Refining a minibinder against a Bradyrhizobium nucleotidyl transferase

The target is an AbiEii/AbiGii toxin family nucleotidyl transferase from Bradyrhizobium, or possibly one domain of it: MRFKSEQHFRMADRLSCQSINELNPKKRERLEAMARVFRRLAVNAYMATDADMKRREWSKFNVDTTLIGLIDPPSPWDSLEEWQAYAAELDEMPPSKLVRPLLERAEETIVRKKLGLL

The starting design is a 93-residue minibinder: NKDFKITEEQFKQFLDLMKKLFKKFADIIGEDLDVDDEELEYLVKAVVQALEIGDYDELFELLNIYFPPKVAKEVADILVDFFNKVKEEQEKQ

Predicted starting complex, target first:
């Protein structure tokens, strides 16, 4: 449901804010990691309601790579269509540990824009 | 086909279970994990959400923040088993 997805993004934002102010580096890392999980949960909740977004098999991305031609992401102010094109370009690259976080960020940005949060 | 949702009482049961698992692990390794009640509550919220969705990959990644991989797998199995028991109890009612 889109309401649950929005709640998860807001929880992730709260955890990220707390991590910035956290003086204990181990706790800061845990808070940042938990924020990432909430962002993934937000995207997954949204995808249950949007037939046009397809789940990726992330296990395929646990591969090291020696060649990187990274493309620059769009700005946060760029359109939904520009972010969707960016994700499509990343999907044309071989799956790898370097591509995975870029695709995850693109998914999260696309969902935030679809929800009107960006 | 009913949407299953954890009650507030069941959430407290998950919280108590997680406290016990953290205490047991801390005793085994001889270290205080330094996880306060607020952080633990956030963790249990994420755990319950992952279980309700059936996202076991995210459940494992979440637990692996706090536990080594083999321990995280064991904790995940305990949580899945407890979740299934909670679902069975609700379905009897």
């Amino acid at each position: 449901m889109r309401f649950k997805s929005e709640q998860h993004f807001r929880m992730a934002d709260r955890l990220s804010c707390q991590s910035i102010n956290e003086l204990n580096p181990k706790k800061r890392e845990r808070l940042e990691a938990m924020a990432r999980v909430f962002r993934r949960l937000a995207v997954n909740a949204y995808m249950a309601t949007d037939a046009d977004m397809k789940r990726r098999e992330w296990s395929k991305f646990n591969v090291d790579t020696t060649l990187i031609g990274l493309i620059d992401p769009p700005s946060p102010w760029d359109s939904l269509e520009e972010w969707q094109a960016y994700a499509a370009e990343l999907d044309e690259m071989p799956p790898s540990k370097l591509v995975r976080p870029l695709l995850e960020r693109a998914e999260e940005t696309i969902v935030r824009k679809k929800l009107g949060l960006l | 086909n009913k949407d299953f949702k954890i009650t507030e009482e069941q959430f407290k049961q998950f919280l108590d279970l997680m406290k016990k698992l953290f205490k047991k692990f801390a005793d085994i390794i001889g270290e205080d994990l330094d996880v306060d009640d607020e952080e633990l509550e956030y963790l249990v919220k994420a755990v319950v959400q992952a279980l309700e969705i059936g996202d076991y990959d995210e459940l494992f990644e979440l637990l692996n923040i706090y536990f080594p991989p083999k321990v995280a797998k064991e904790v995940a199995d305990i949580l899945v088993d407890f979740f299934n028991k909670v679902k069975e109890e609700q379905e009897k009612q």

The site is largely helical. Target Met11, Leu15, Ala33, Met34, Val37, Phe38 and Leu41 form a nonpolar patch, bordered by polar residues and the positive charges of Lys4, Arg14, Lys27, Arg30 and Arg40. The binder meets it with its second and third helices and nearby loops. All structures and binding outcomes here come from computation, not experiment.

Each variant is compared with its parent, the best design so far. Its substitutions are carried forward only if it ranks better.

The first variant has methionine in place of both Lys45 and Glu58, and lysine in place of Glu74. The modelled interface improves. Met45 packs against target Met11, which lysine only grazed, while Met58 keeps target Arg40 and adds Val37 and Leu41. Lys74 makes no lasting contact. Better nonpolar coverage probably explains the gain, and all three substitutions enter the parent.

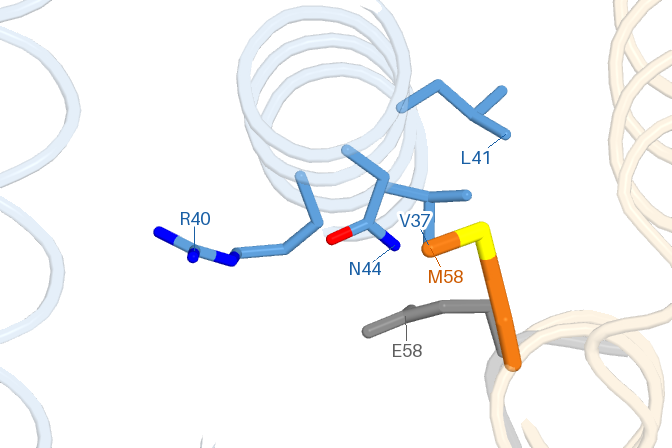
Methionine (orange) in place of Glu58 (gray), with target Val37, Arg40 and Leu41 (blue). Only one of the repeated predictions is pictured each time, with dashes for its possible hydrogen bonds; the text goes by what most predictions agree on, which may be fewer bonds.

With leucine in place of Glu39 and tyrosine in place of Glu61, predicted affinity decreases sharply. The glutamates, in the second and third helices, formed salt bridges with target Arg30 and Arg100. Leu39 instead touches target Leu31 and Met34, and Tyr61 target Ala33 and Val37. This packing apparently cannot repay the lost charge pairs.

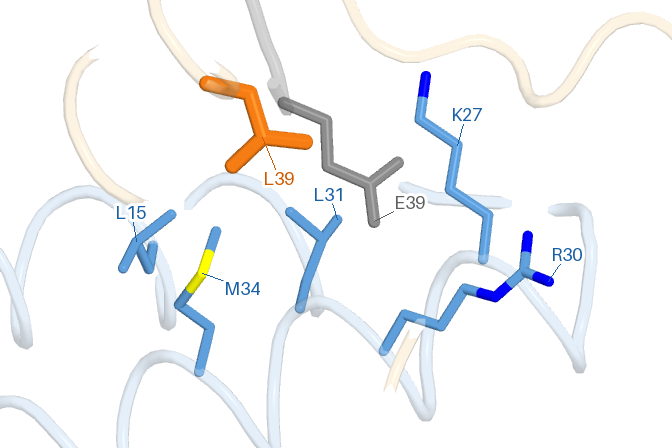
Leucine in place of Glu39, with target Arg30, Leu31 and Met34.

Tyrosine in place of Val35 and glutamine in place of Asp36 make a variant that ranks worse. In this loop, tyrosine only skims target Arg30, as valine did. Neutral Gln36 loses the salt bridge to target Lys27, which seems the likelier cost.

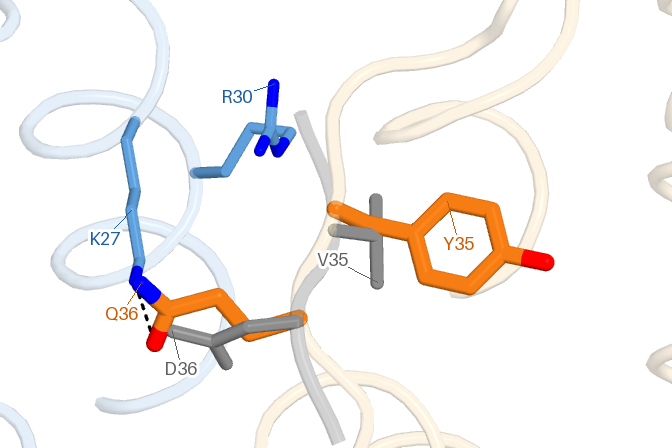
Glutamine in place of Asp36 and tyrosine in place of Val35, with target Lys27 and Arg30.

Next come phenylalanine in place of Glu38 and valine in place of Ala46, a pair that underperforms in silico. Phe38 lies against target Leu15 and Gln18, and Val46 reaches target Val37 as well as Phe38. However, binder Tyr42 loses its hydrogen bond to target Gln18. Added bulk may disturb how the second helix sits.

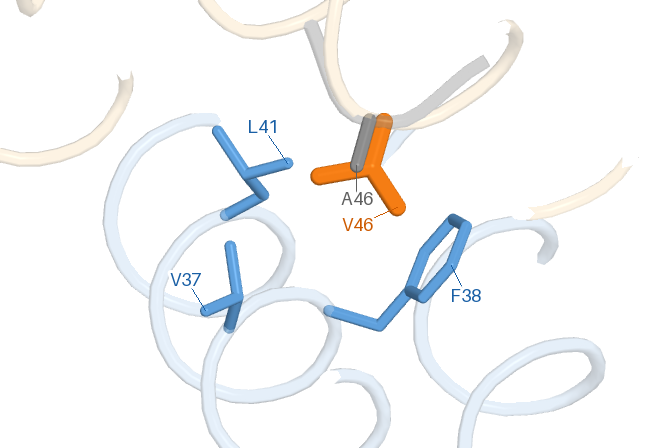
Valine in place of Ala46, with target Val37, Phe38 and Leu41.

Glutamate in place of Asp36, together with tryptophan in place of Tyr66, is predicted to be damaging. Glu36 still pairs with target Lys27, and Trp66, in the third helix, still rests on target Arg30 and Met34. The contacts do not explain the decline.

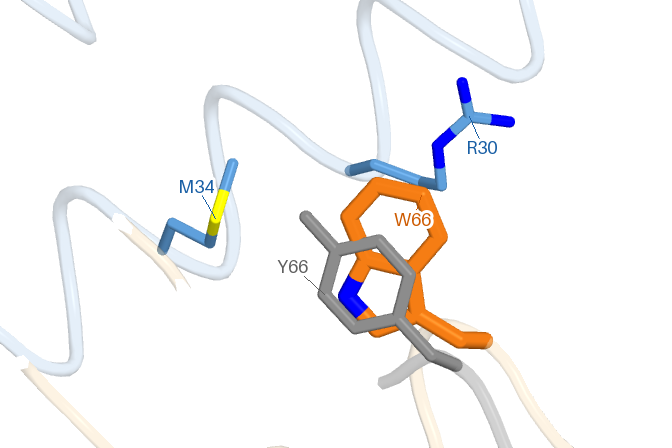
Tryptophan in place of Tyr66, with target Arg30 and Met34.

With tyrosine in place of Glu31, aspartate in place of Tyr42 and methionine in place of Tyr66, the modelled interface deteriorates greatly. Tyr42 spanned target Met11, Arg14, Leu15 and Met34 and hydrogen-bonded to Gln18. Aspartate pairs with target Arg14 but otherwise keeps only Leu15. Met66 loses target Met34, and Tyr31 gives up a salt bridge to target Lys26. Removing two rings probably leaves the nonpolar patch poorly covered.

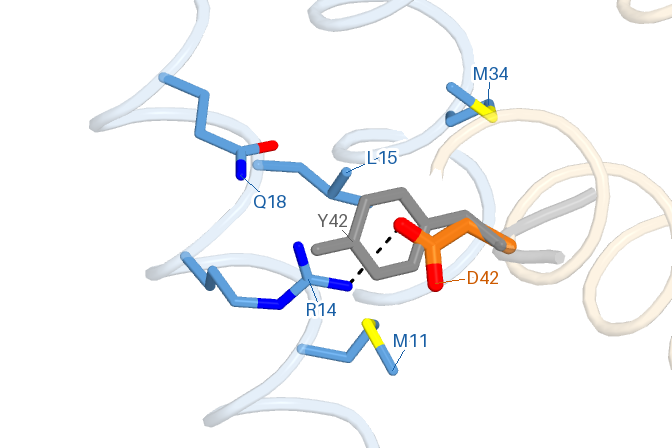
Aspartate in place of Tyr42, with target Met11, Arg14, Leu15 and Gln18.

A variant with alanine in place of both Lys5 and Glu61, and asparagine in place of Glu39, ranks far worse. Its position on the target cannot be reliably modelled. In the parent, Lys5 has no stable partner, whereas the glutamates pair with target Arg100 and Arg30, so their loss is the more plausible cause.

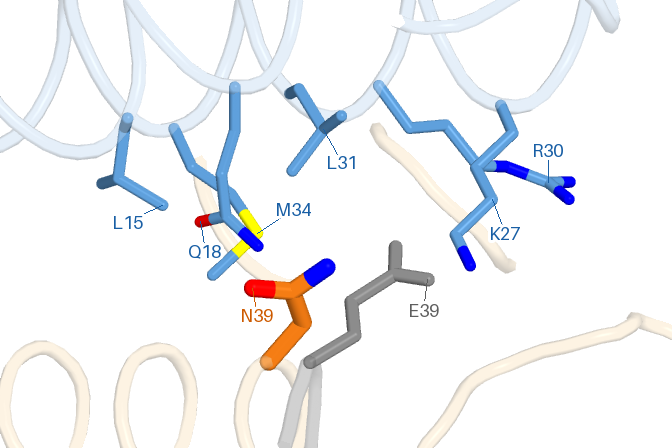
Asparagine in place of Glu39, with target Lys27, Arg30 and Met34.

Aspartate in place of Glu31 and proline in place of Leu33 are predicted to be tolerated, ranking about level with the parent. Asp31 loses the salt bridge to target Lys26, while the Pro33 backbone gains a hydrogen bond to target Arg30. These loop changes may offset each other, or both may matter little. Neither is kept.

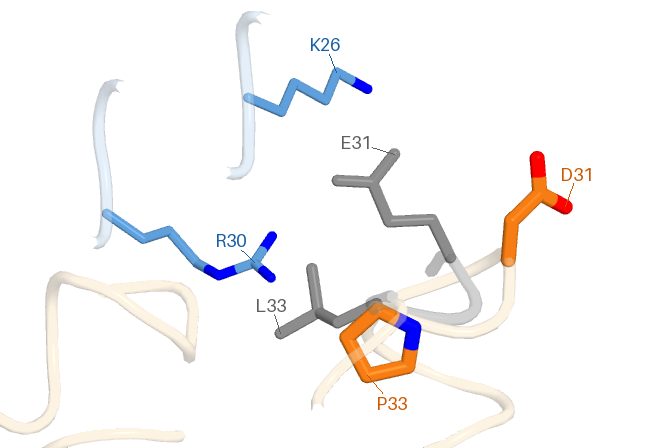
Proline in place of Leu33 and aspartate in place of Glu31, with target Lys26 and Arg30.

Given arginine in place of Glu39 and lysine in place of Asp55, predicted affinity decreases. Arg39 touches target Leu31 but loses the salt bridge to Arg30, and position 55 remains at the fringe of target Asn44. Two acids have become bases, which probably suits this positively charged site poorly.

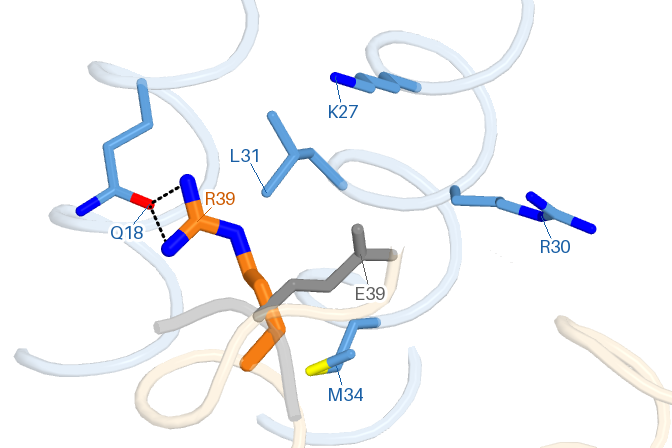
Arginine in place of Glu39, with target Lys27, Arg30 and Leu31.

Tyrosine in place of Met45, combined with glutamate in place of Tyr66, underperforms badly in silico. No dependable bound arrangement emerges, so the new contacts are unknown. In the parent, Met45 covers target Met11 and Tyr66 covers target Arg30 and Met34, packing that a charged glutamate is unlikely to reproduce.

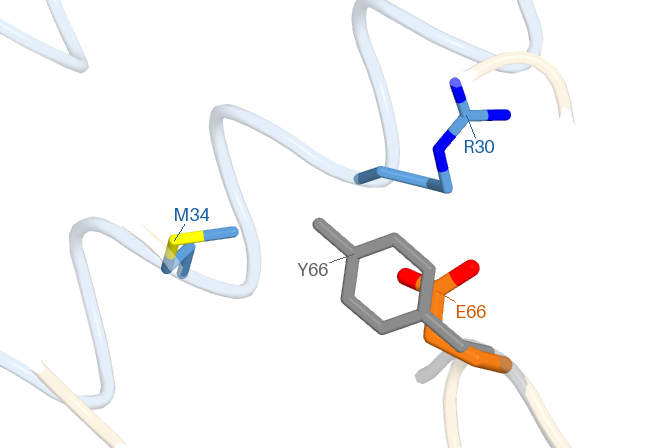
Glutamate in place of Tyr66, overlaid on the parent's pose, with target Arg30 and Met34.

The next variant carries tyrosine in place of Glu38, phenylalanine in place of Ala46 and glutamine in place of Asp55. It ranks far worse. Phe46 spreads across target Val37, Phe38 and Leu41, Tyr38 meets target Gln18, and Gln55 hydrogen-bonds to target Asn44. Yet binder Leu62 loses target Val37, and Tyr42 loses its hydrogen bond. The new rings may crowd out established interactions.

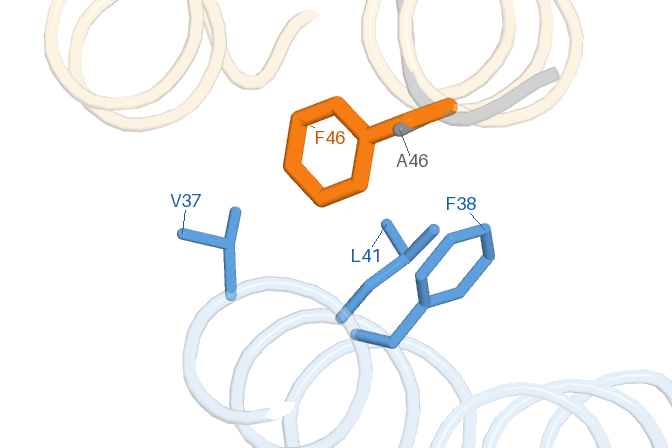
Phenylalanine in place of Ala46, with target Val37, Phe38 and Leu41.

Lysine in place of both Glu38 and Ile65, with aspartate in place of Glu39, is predicted to be severely damaging. The binder shifts. Lys65 retains isoleucine's contacts with target Arg30 and Ala33 and adds a backbone hydrogen bond, but neither Lys38 nor Asp39 holds a partner. Aspartate may be too short to bridge to target Arg30, and the added positive charges may be repelled.

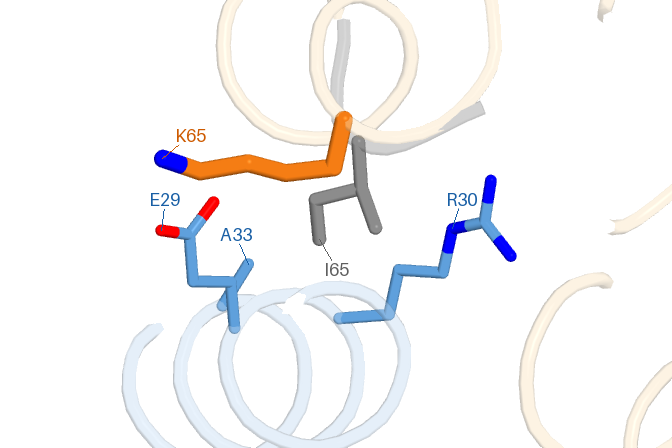
Lysine in place of Ile65, with the parent overlaid on the new pose, beside target Glu29, Arg30 and Ala33.

With tyrosine in place of both Asp34 and Gln49, and aspartate in place of Tyr66, the modelled interface deteriorates. Again the binder moves. Tyr49 leaves target His8 and lies on Val37, Arg40 and Leu41. Tyr34 loses a backbone hydrogen bond to target Arg30, and Asp66 trades ring packing for a salbridge with that arginine. The new contacts apparently fall short of those lost, including the pairing of Asp36 with target Lys27.

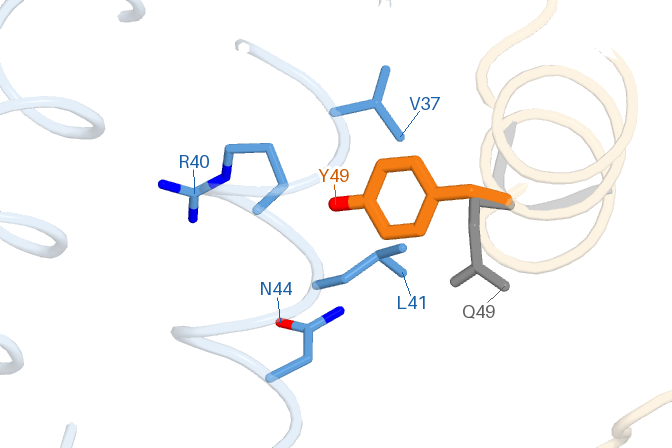
Tyrosine in place of Gln49, with the parent overlaid on the new pose, beside target Val37, Arg40 and Leu41.

Aspartate in place of Glu31 now accompanies lysine in place of both Glu38 and Glu39, and predicted affinity decreases steeply. The bound geometry is too uncertain to read. The parent's Glu39 pairs with target Arg30, so repulsion of the two adjacent lysines is a reasonable inference.

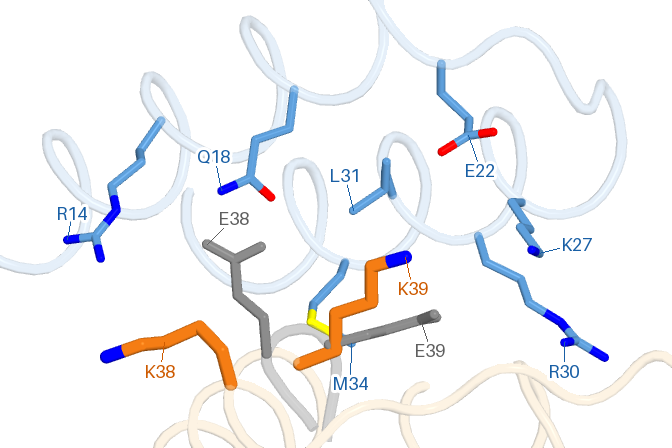
Lysine in place of Glu38 and Glu39, with target Arg14, Lys27 and Arg30.

A variant with leucine in place of both Gln49 and Met58 outperforms the parent in silico. The partners are unchanged: target His8 and Leu41 for position 49, and target Val37, Arg40 and Leu41 for 58. Elsewhere, Met45 gains target Phe38 and Ile53 gains target Asn44, although Tyr42 loses its hydrogen bond. The leucines may fit the nonpolar surface more snugly, and both are carried forward.

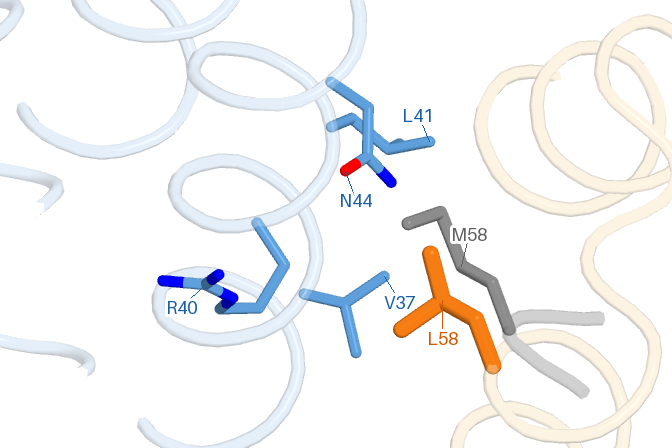
Leucine in place of Met58, with target Val37, Arg40 and Leu41.

With aspartate in place of Glu38 and valine in place of Leu58, the design ranks worse. Asp38 loses only a marginal contact with target Gln18. Val58 keeps target Leu41 but loses Val37 and Arg40, suggesting that valine is too short to span this patch.

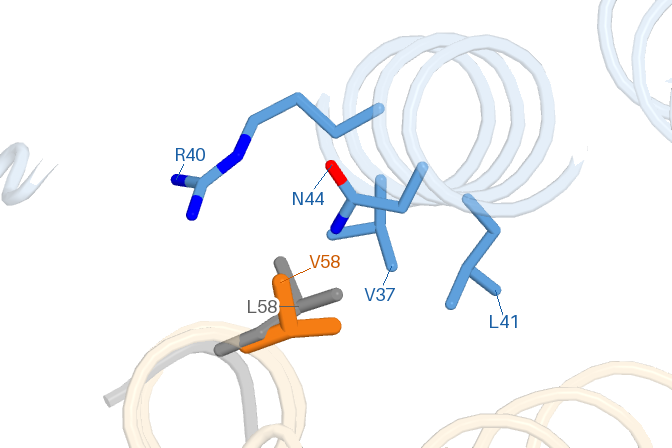
Valine in place of Leu58, with target Val37, Arg40 and Leu41.

Asparagine in place of Leu49 comes with aspartate in place of Glu52, and predicted affinity increases. Asn49 keeps target His8 and Leu41, while Asp52 forms a salt bridge with target Lys4 that the parent's glutamate lacks. Polar side chains may suit this edge of the site, though neither substitution is tested alone. Both join the parent.

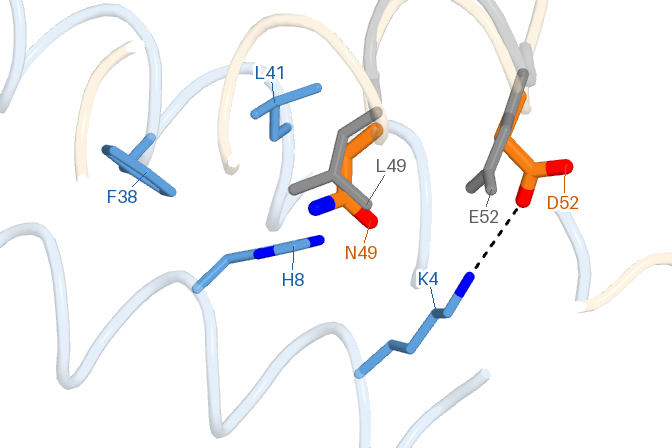
Asparagine in place of Leu49 and aspartate in place of Glu52, with target Lys4, His8 and Leu41.

Proline in place of Leu33, isoleucine in place of Val35 and glutamate in place of Asp52 leave predicted affinity essentially unchanged. Both loop positions still only brush target Arg30. Glu52 keeps the salt bridge to target Lys4, so either acid seems workable alongside Asn49. The parent stays.

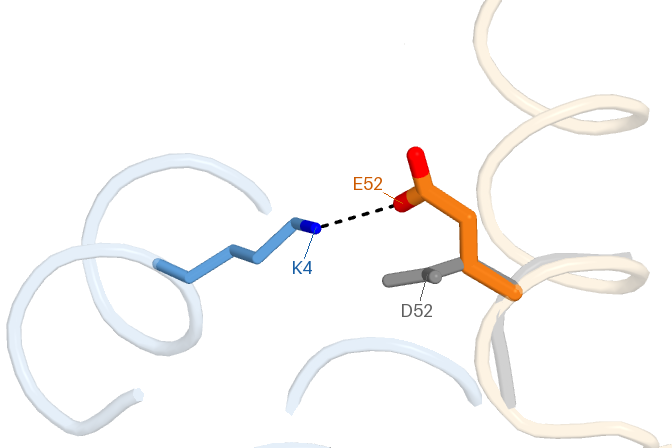
Glutamate in place of Asp52, with target Lys4.

Phenylalanine in place of Tyr42, with glutamate in place of Asp52, ranks about the same as the parent and is not adopted. Lacking a hydroxyl, Phe42 cannot hydrogen-bond to target Gln18, but it covers target Met11, Arg14 and Leu15. Glu52 pairs with target Lys4, which also gains a hydrogen bond to binder Asn49. The ring at 42 appears to matter more than its hydroxyl.

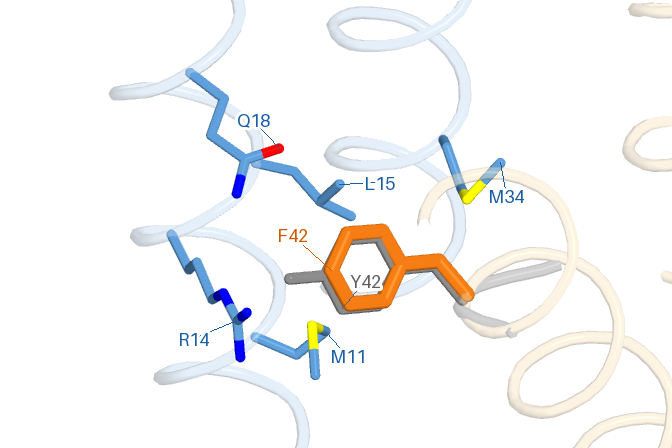
Phenylalanine in place of Tyr42, with target Met11, Arg14, Leu15 and Gln18.

The best design overall carries Met45, Asn49, Asp52, Leu58 and Lys74. It ranks far better than the start, and its interface is predicted with confidence: NKDFKITEEQFKQFLDLMKKLFKKFADIIGEDLDVDDEELEYLVMAVVNALDIGDYDLLFELLNIYFPPKVAKKVADILVDFFNKVKEEQEKQ

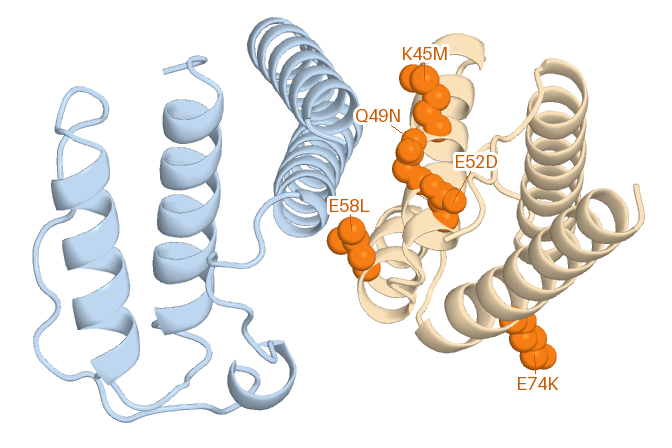
The final complex, with the target pale blue, the binder pale orange and the substituted side chains as orange spheres.

The predictions favor a binder that covers the target's nonpolar patch and meets its positive border with acids, although substitutions came in groups and individual roles remain inferences. For the patch, they favor an aromatic ring at 42 over target Met11 and Leu15, methionine at 45, a small alanine at 46 against target Phe38, and leucine at 58 across target Val37, Arg40 and Leu41. Binder Leu62, Ile65 and Tyr66 extend that cover toward target Met34 and Arg30.

At the border, they favor Asp36 for target Lys27, Glu39 for target Arg30, Glu61 for a nearby target arginine (Arg36 in the final model), Asn49 beside target His8, and either acid at 52 for target Lys4. They disfavor replacing Glu39 or Tyr66, adding positive charge near target Arg30, removing the ring at 42, enlarging 38 and 46 together, and shortening 58 to valine.